Fitting a nanobody to a helical site on a periplasmic heavy metal sensor

The site on this Salinimicrobium catena protein mixes greasy side chains with acidic and basic ones. A binder must cover the nonpolar surface while keeping nearby charges paired or exposed to water. Every structure and outcome here is computed, and none is measured.

Target: MKPTKKLKLIFFTLFTLFTGSMAFSQAVGQPEPTRDLEMQVGREVARWEDELSLRAKQAALMERKYIEFALKREEVLKTDIPQETKIKQLVALKLQETRDMRDILTGPQYERYLELLEAEADE

Starting nanobody: QVQLQESGGGLVQAGGSLRLSCAASEHTDRFLAMGWFRQAPGKEREFVAAISWKGGSTYYADSVKGRFTISRDNAKRTQYLQMSSLKPEDTAVYYCAAILLRENRGLGDVVIYWGQGTQVTVSS

The predicted pose of the binder on its target:
């Protein structure tokens, strides 16, 4: 099925682009998330917790990653750059966020996560 | 679930032309853009072209600018990639993509629908 194969191939692309940005963002003081952002991430993770039967530690780790990427996406969206560049950067961030869940989820949970991500576009 | 179905791939001689089509199972106001990516064996998937949902602005990778044209037909829920002056370097699996900004959850997130891919092979 195409989702697993496509996602594996895309992971290599993101790894190259990601290296410099991640180290800088984590080390220097990514801005504090707003209360609204934390609440929105919490709701998103609660849905994943229900869908994937996450343990509490997994949910906490996923929440931290989702906050990190939400802040990165906000920065891209507010930057005055061409829409093509914005689309490319948002796609790259989504793919990296998805890859990072592999370090948090079990193999079966991750396969289900990938299936549900593709289905989410129906909401 | 939005499903994307590509067609129009195949074998073509260098200098030739090919038109890829991508039909969507439904429309949604949440589309930010539709577009095409491609992946050659052993290489990273790369952006080819996109058409924004609002306003119909088109965007192209430098490697295809002037040779490829993206368009859409809303009545048929179909986008097209017209490829001209094809080179062996254009050989790849071409993937249709629909890119949505997910505003309902307030995370600035995108959701990407992918097609299954269609092979384009350009012989010298």
């Amino acid at each position: 099925m195409k989702p697993t194969k496509k996602l594996k191939l895309i992971f290599f692309t993101l790894f190259t682009l990601f290296t410099g940005s991640m180290a800088f963002s984590q080390a220097v003081g990514q801005p504090e998330p707003t209360r609204d952002l934390e609440m929105q991430v919490g709701r998103e993770v609660a849905r994943w917790e229900d869908e994937l039967s996450l343990r509490a530690k997994q949910a906490a780790l996923m929440e931290r990653k989702y906050i990190e990427f939400a802040l990165k996406r906000e920065e891209v969206l507010k930057t005055d750059i061409p829409q093509e560049t914005k689309i490319k950067q948002l796609v790259a961030l989504k793919l990296q966020e998805t890859r990072d869940m592999r370090d948090i989820l079990t193999g079966p949970q991750y396969e289900r996560y990938l299936e549900l991500l593709e289905a989410e576009a129906d909401e | 679930q939005v499903q994307l179905q590509e067609s129009g791939g195949g074998l073509v001689q260098a200098g030739g032309s090919l038109r890829l089509s991508c039909a969507a199972s439904e429309h949604t106001d949440r589309f930010l853009a539709m577009g095409w990516f491609r992946q050659a064996p052993g290489k990273e998937r790369e952006f080819v072209a996109a058409i924004s949902w609002k306003g119909g602005s088109t965007y192209y990778a430098d490697s295809v600018k002037g040779r490829f044209t993206i368009s859409r037909d809303n009545a048929k829920r179909t986008q097209y990639l017209q490829m001209s002056s094809l080179k062996p370097e254009d050989t790849a699996v071409y993937y249709c993509a629909a890119i949505l900004l997910r505003e309902n959850r307030g995370l600035g997130d995108v959701v990407i629908y992918w097609g299954q891919g269609t092979q384009v092979t350009v012989s010298s």

Numbering runs sequentially along each chain, with no antibody scheme. Each trial alters the parent, meaning the best design so far.

Binder T58, in CDR2, has no steady target contact. Is the T58A version a better binder? Yes, it is predicted to be, and it becomes the parent. Alanine makes no contact either, but the pose shifts and binder R105 moves away from the like charge of target R47, so the benefit is probably indirect.

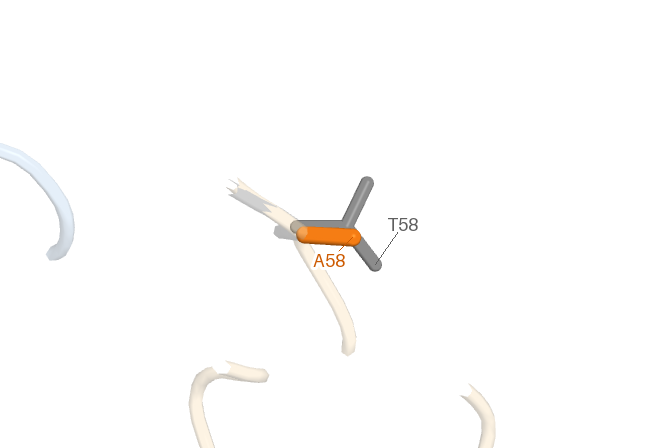
T58A, with no target residue close enough to draw; close-ups show old side chains in gray, new ones in orange and target residues in blue. Throughout, dashed lines are the polar contacts of just the one model drawn; only those that persist from model to model count as bonds in the text.

Binder D109, in CDR3, forms salt bridges with target R73 and K94, close to acidic E97. Would binding be better or worse after D109W? Worse, in the prediction. The pose shifts and tryptophan rests against target Y66, which apparently cannot make up for the lost charge pairing.

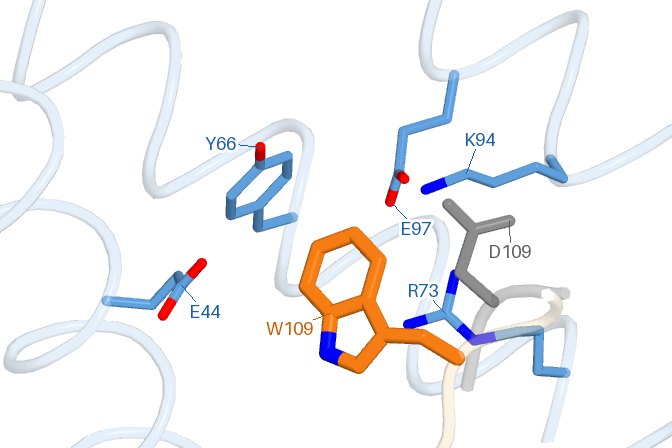
D109W with target E44, Y66, R73, K94 and E97.

Binder R30, in CDR1, grazes target A121, and R105, in CDR3, grazes target E44. Does combining R30V and R105K gain or lose affinity? It loses predicted affinity. In a shifted pose, valine has no steady contact, while lysine pairs with target E120 but approaches R47. Neither substitution can be blamed individually.

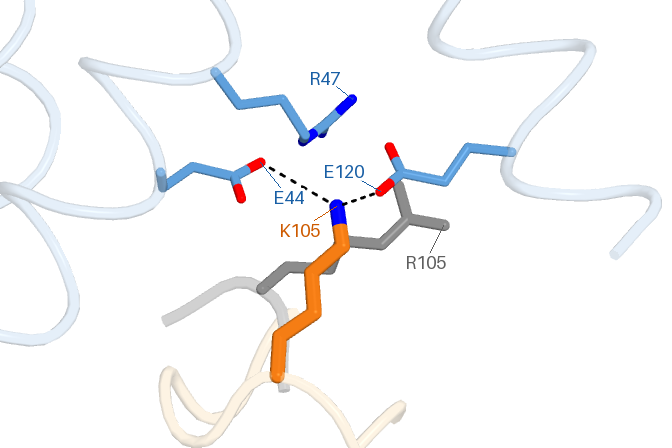
R105K with target E44, R47 and E120.

Binder L32, in CDR1, lies against target I87, while N104, in CDR3, has no lasting contact. What is the effect of L32A with N104R? The computed effect is positive, and both are kept. Alanine still touches I87, and arginine forms salt bridges with target E120 and E123, though near R47. The pose shifts, bringing binder L101 onto target L90 and parting binder D109 from target R73. The credit cannot be divided between the substitutions.

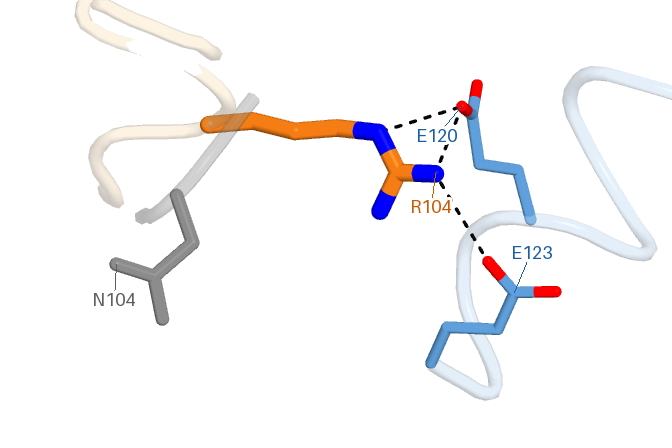
N104R with target E120 and E123.

Binder V111, in CDR3, sits against target A121. Does V111M make a better binder? No, the prediction is far poorer. Methionine lies against target E120 instead, and binder F47 and L107 lose their packing on target K88 and E44. The longer side chain probably fits badly where compact valine sits.

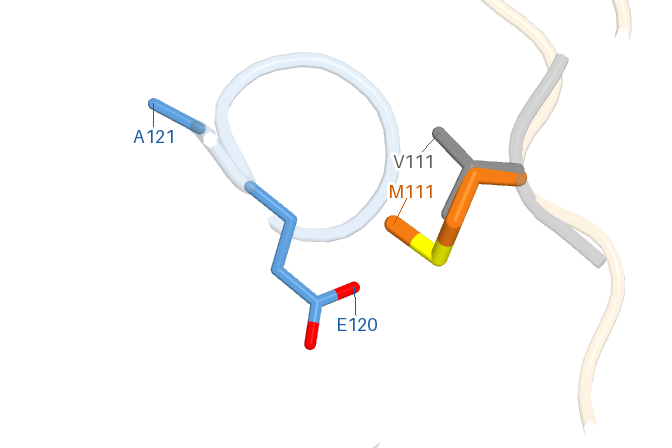
V111M with target E120 and A121.

Binder D109 now pairs only with target K94. Would D109Y improve or weaken binding? It is expected to weaken it. Tyrosine finds no steady partner and, like tryptophan, offers the lysine no negative charge.

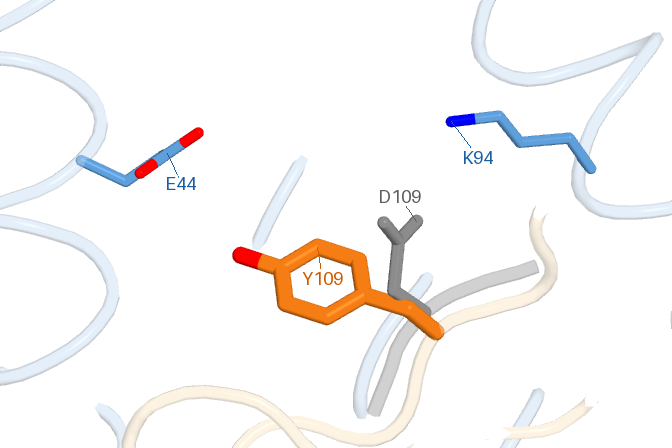
D109Y with target E44 and K94.

Binder G108, in CDR3, hydrogen-bonds through its backbone to target R73. Is affinity gained or lost with G108P? Predicted affinity rises, and this is the new parent. Proline keeps that bond and adds packing against target L77. Its ring probably helps by covering nonpolar surface, and may also stiffen the loop.

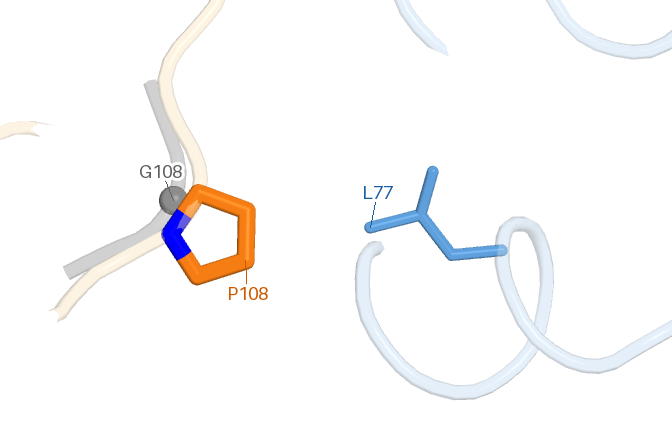
G108P with target L77.

Binder V110, in CDR3, nestles against target L90, V91 and K94, with a backbone hydrogen bond to K94. What does V110L do to binding? The modelled effect is negative. Leucine keeps the same contacts, so they do not explain the loss; valine's shape may simply fit better.

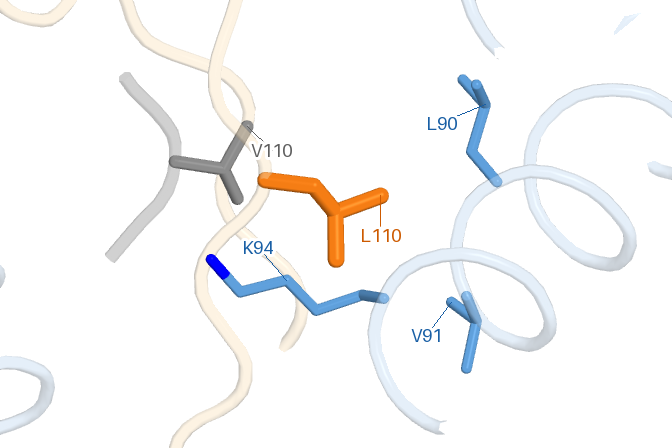
V110L with target L90, V91 and K94.

Binder W53, in CDR2, has no regular contact with the target. Is W53Q an improvement? No, the designs are predicted to be on par, and the parent stays. Glutamine also finds no partner, which suggests that this position contributes little.

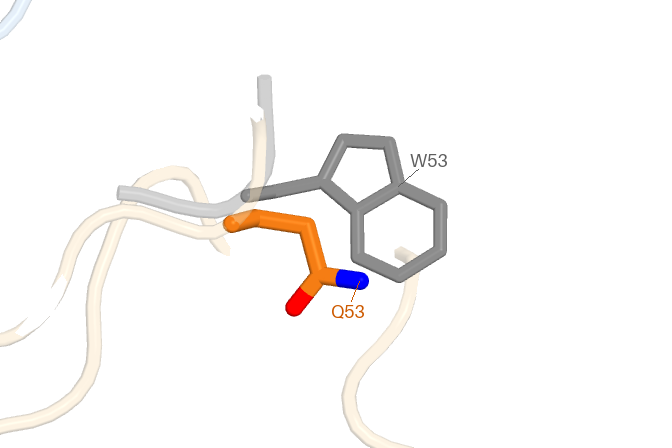
W53Q, with no target residue near enough to draw.

Binder E103, in CDR3, also lacks a steady contact. Would binding be better or worse after E103Q? Neither: it is expected to be similar, so the parent is unchanged. Glutamine stays clear of the target too, and the charge seems unimportant here.

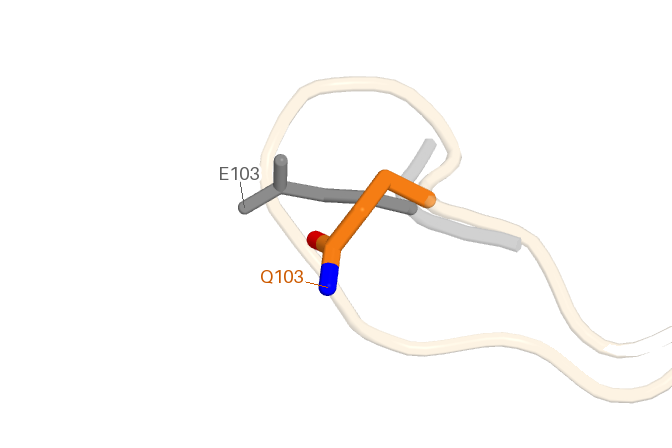
E103Q, with no target residue within drawing range.

Binder R102, in CDR3, lightly brushes target E120 and E123. Does R102E gain or lose affinity? The calculation shows a loss. Glutamate makes no steady contact, the pose shifts, and binder V110 loses its backbone bond to target K94. The acidic patch probably repels the reversed charge.

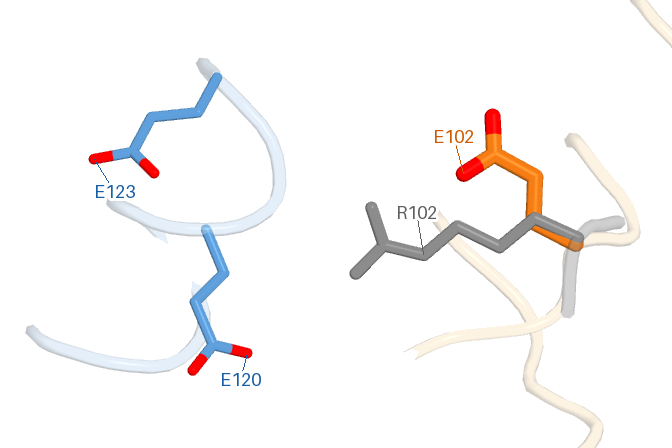
R102E with target E120 and E123.

Binder R104 now forms salt bridges with target E44 and E120, beside the like charge of R47. What is the effect of R104L? It is predicted to be positive, and leucine is carried forward. It packs against target E120, with which binder R105 now forms a salt bridge. Leucine may preserve the reach that asparagine lacked while easing the crowding of positive charges.

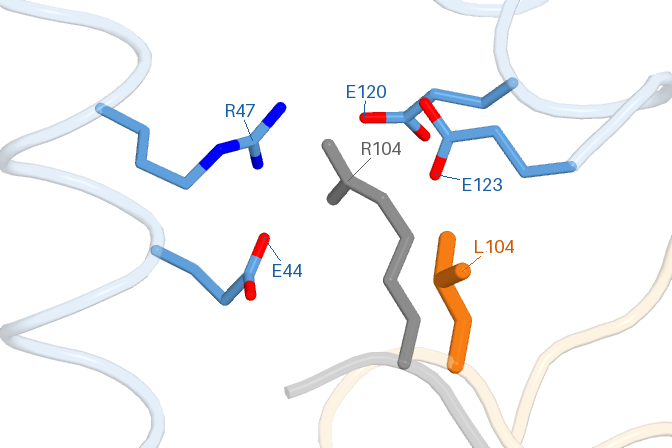
R104L with target E44, R47, E120 and E123.

Binder Y59, in CDR2, rests on target E84 and K88. Is the Y59F version a better binder? Yes, by prediction, and it becomes the parent. Phenylalanine keeps those contacts and also reaches target I87. Binder S52 gains a hydrogen bond to target E84, as does the backbone of binder Y60 to K88. Removing the hydroxyl plausibly lets the ring and its neighbours settle closer.

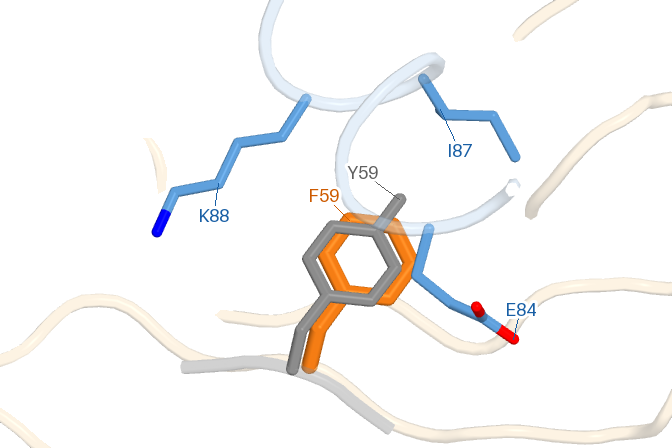
Y59F with target E84, I87 and K88.

Binder L107, in CDR3, leans on target Q40. Would L107S strengthen or weaken binding? Neither, in the model, so leucine stays. Serine hydrogen-bonds to Q40, as does the backbone of binder R105, apparently an even trade for the packing.

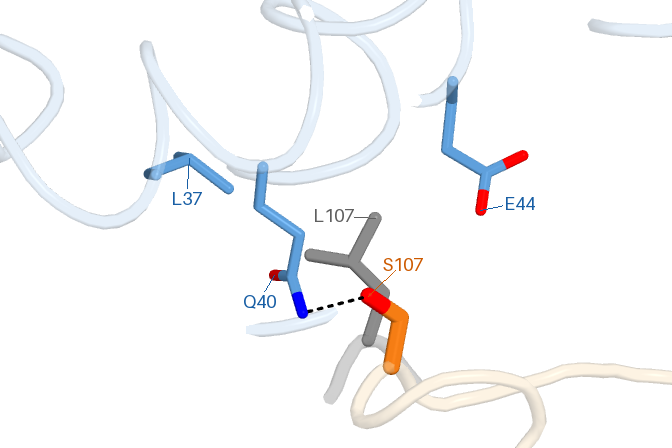
L107S with target L37, Q40 and E44.

Binder D109 still pairs with target K94, but lies near acidic E120. Is affinity gained or lost with D109G? Predicted affinity falls. Glycine has no steady contact, binder V110 loses its packing on target V91 and its backbone bond to K94, and binder I112 leaves target L95. Large and small replacements both fare worse, suggesting that the salt bridge anchors this stretch.

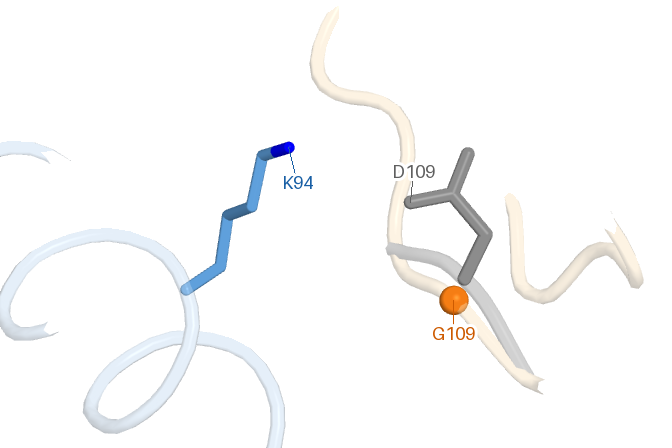
D109G with target K94.

Binder L101, in CDR3, packs against target L90. What is the effect of L101R? The computed effect is negative. Arginine still touches L90 and hydrogen-bonds to target Q83, but binder S52, Y60 and R105 lose their bonds to target E84, K88 and E123, respectively. A long, charged side chain may unsettle this greasy patch.

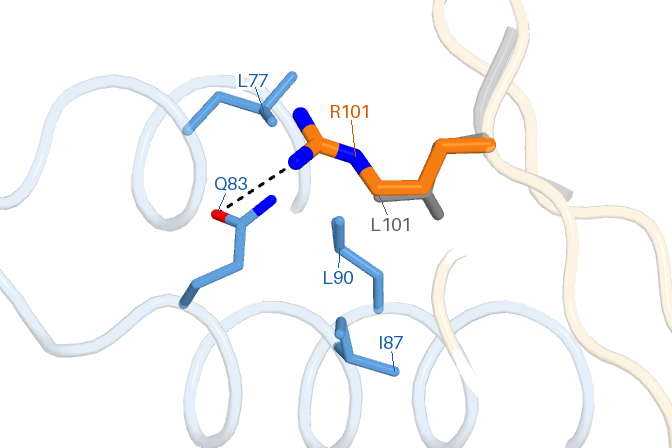
L101R with target L77, Q83, I87 and L90.

The best design overall carries L32A, T58A, Y59F, N104L and G108P. It is predicted to bind far better than the starting nanobody, with a confidently modelled interface.

Final nanobody: QVQLQESGGGLVQAGGSLRLSCAASEHTDRFAAMGWFRQAPGKEREFVAAISWKGGSAFYADSVKGRFTISRDNAKRTQYLQMSSLKPEDTAVYYCAAILLRELRGLPDVVIYWGQGTQVTVSS

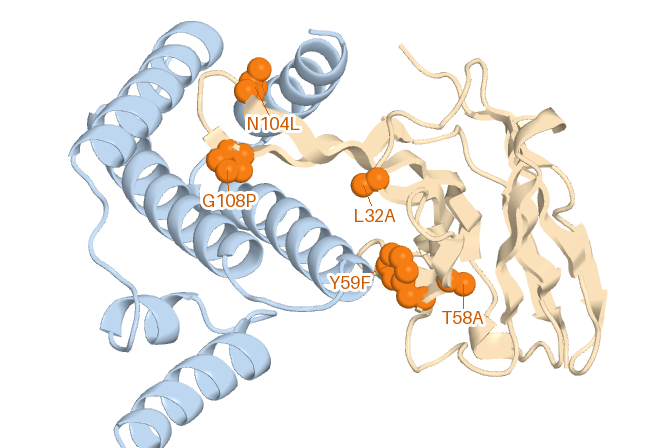
The final complex, with the target pale blue, the binder pale orange and side chains that differ from the start as orange spheres.

For this target, the predictions favor close nonpolar cover of its I87, L90, V91 and L95. Binder F59, L101 and V110 supply it, along with A32, A33, F37, I99 and I112, whose separate contributions are untested. Proline at binder position 108 suits target L77, and valine at 111 suits target A121.

Around that core, the predictions favor aspartate at binder position 109 for target K94, and arginines at 102 and 105 toward the acidic patch around target E120, with uncharged leucine at 104. Binder positions 53, 103 and 107 tolerate the polar replacements tried. The changes to avoid are longer side chains at binder positions 110 and 111, arginine at 101, an acid at 102 and loss of the acid at 109.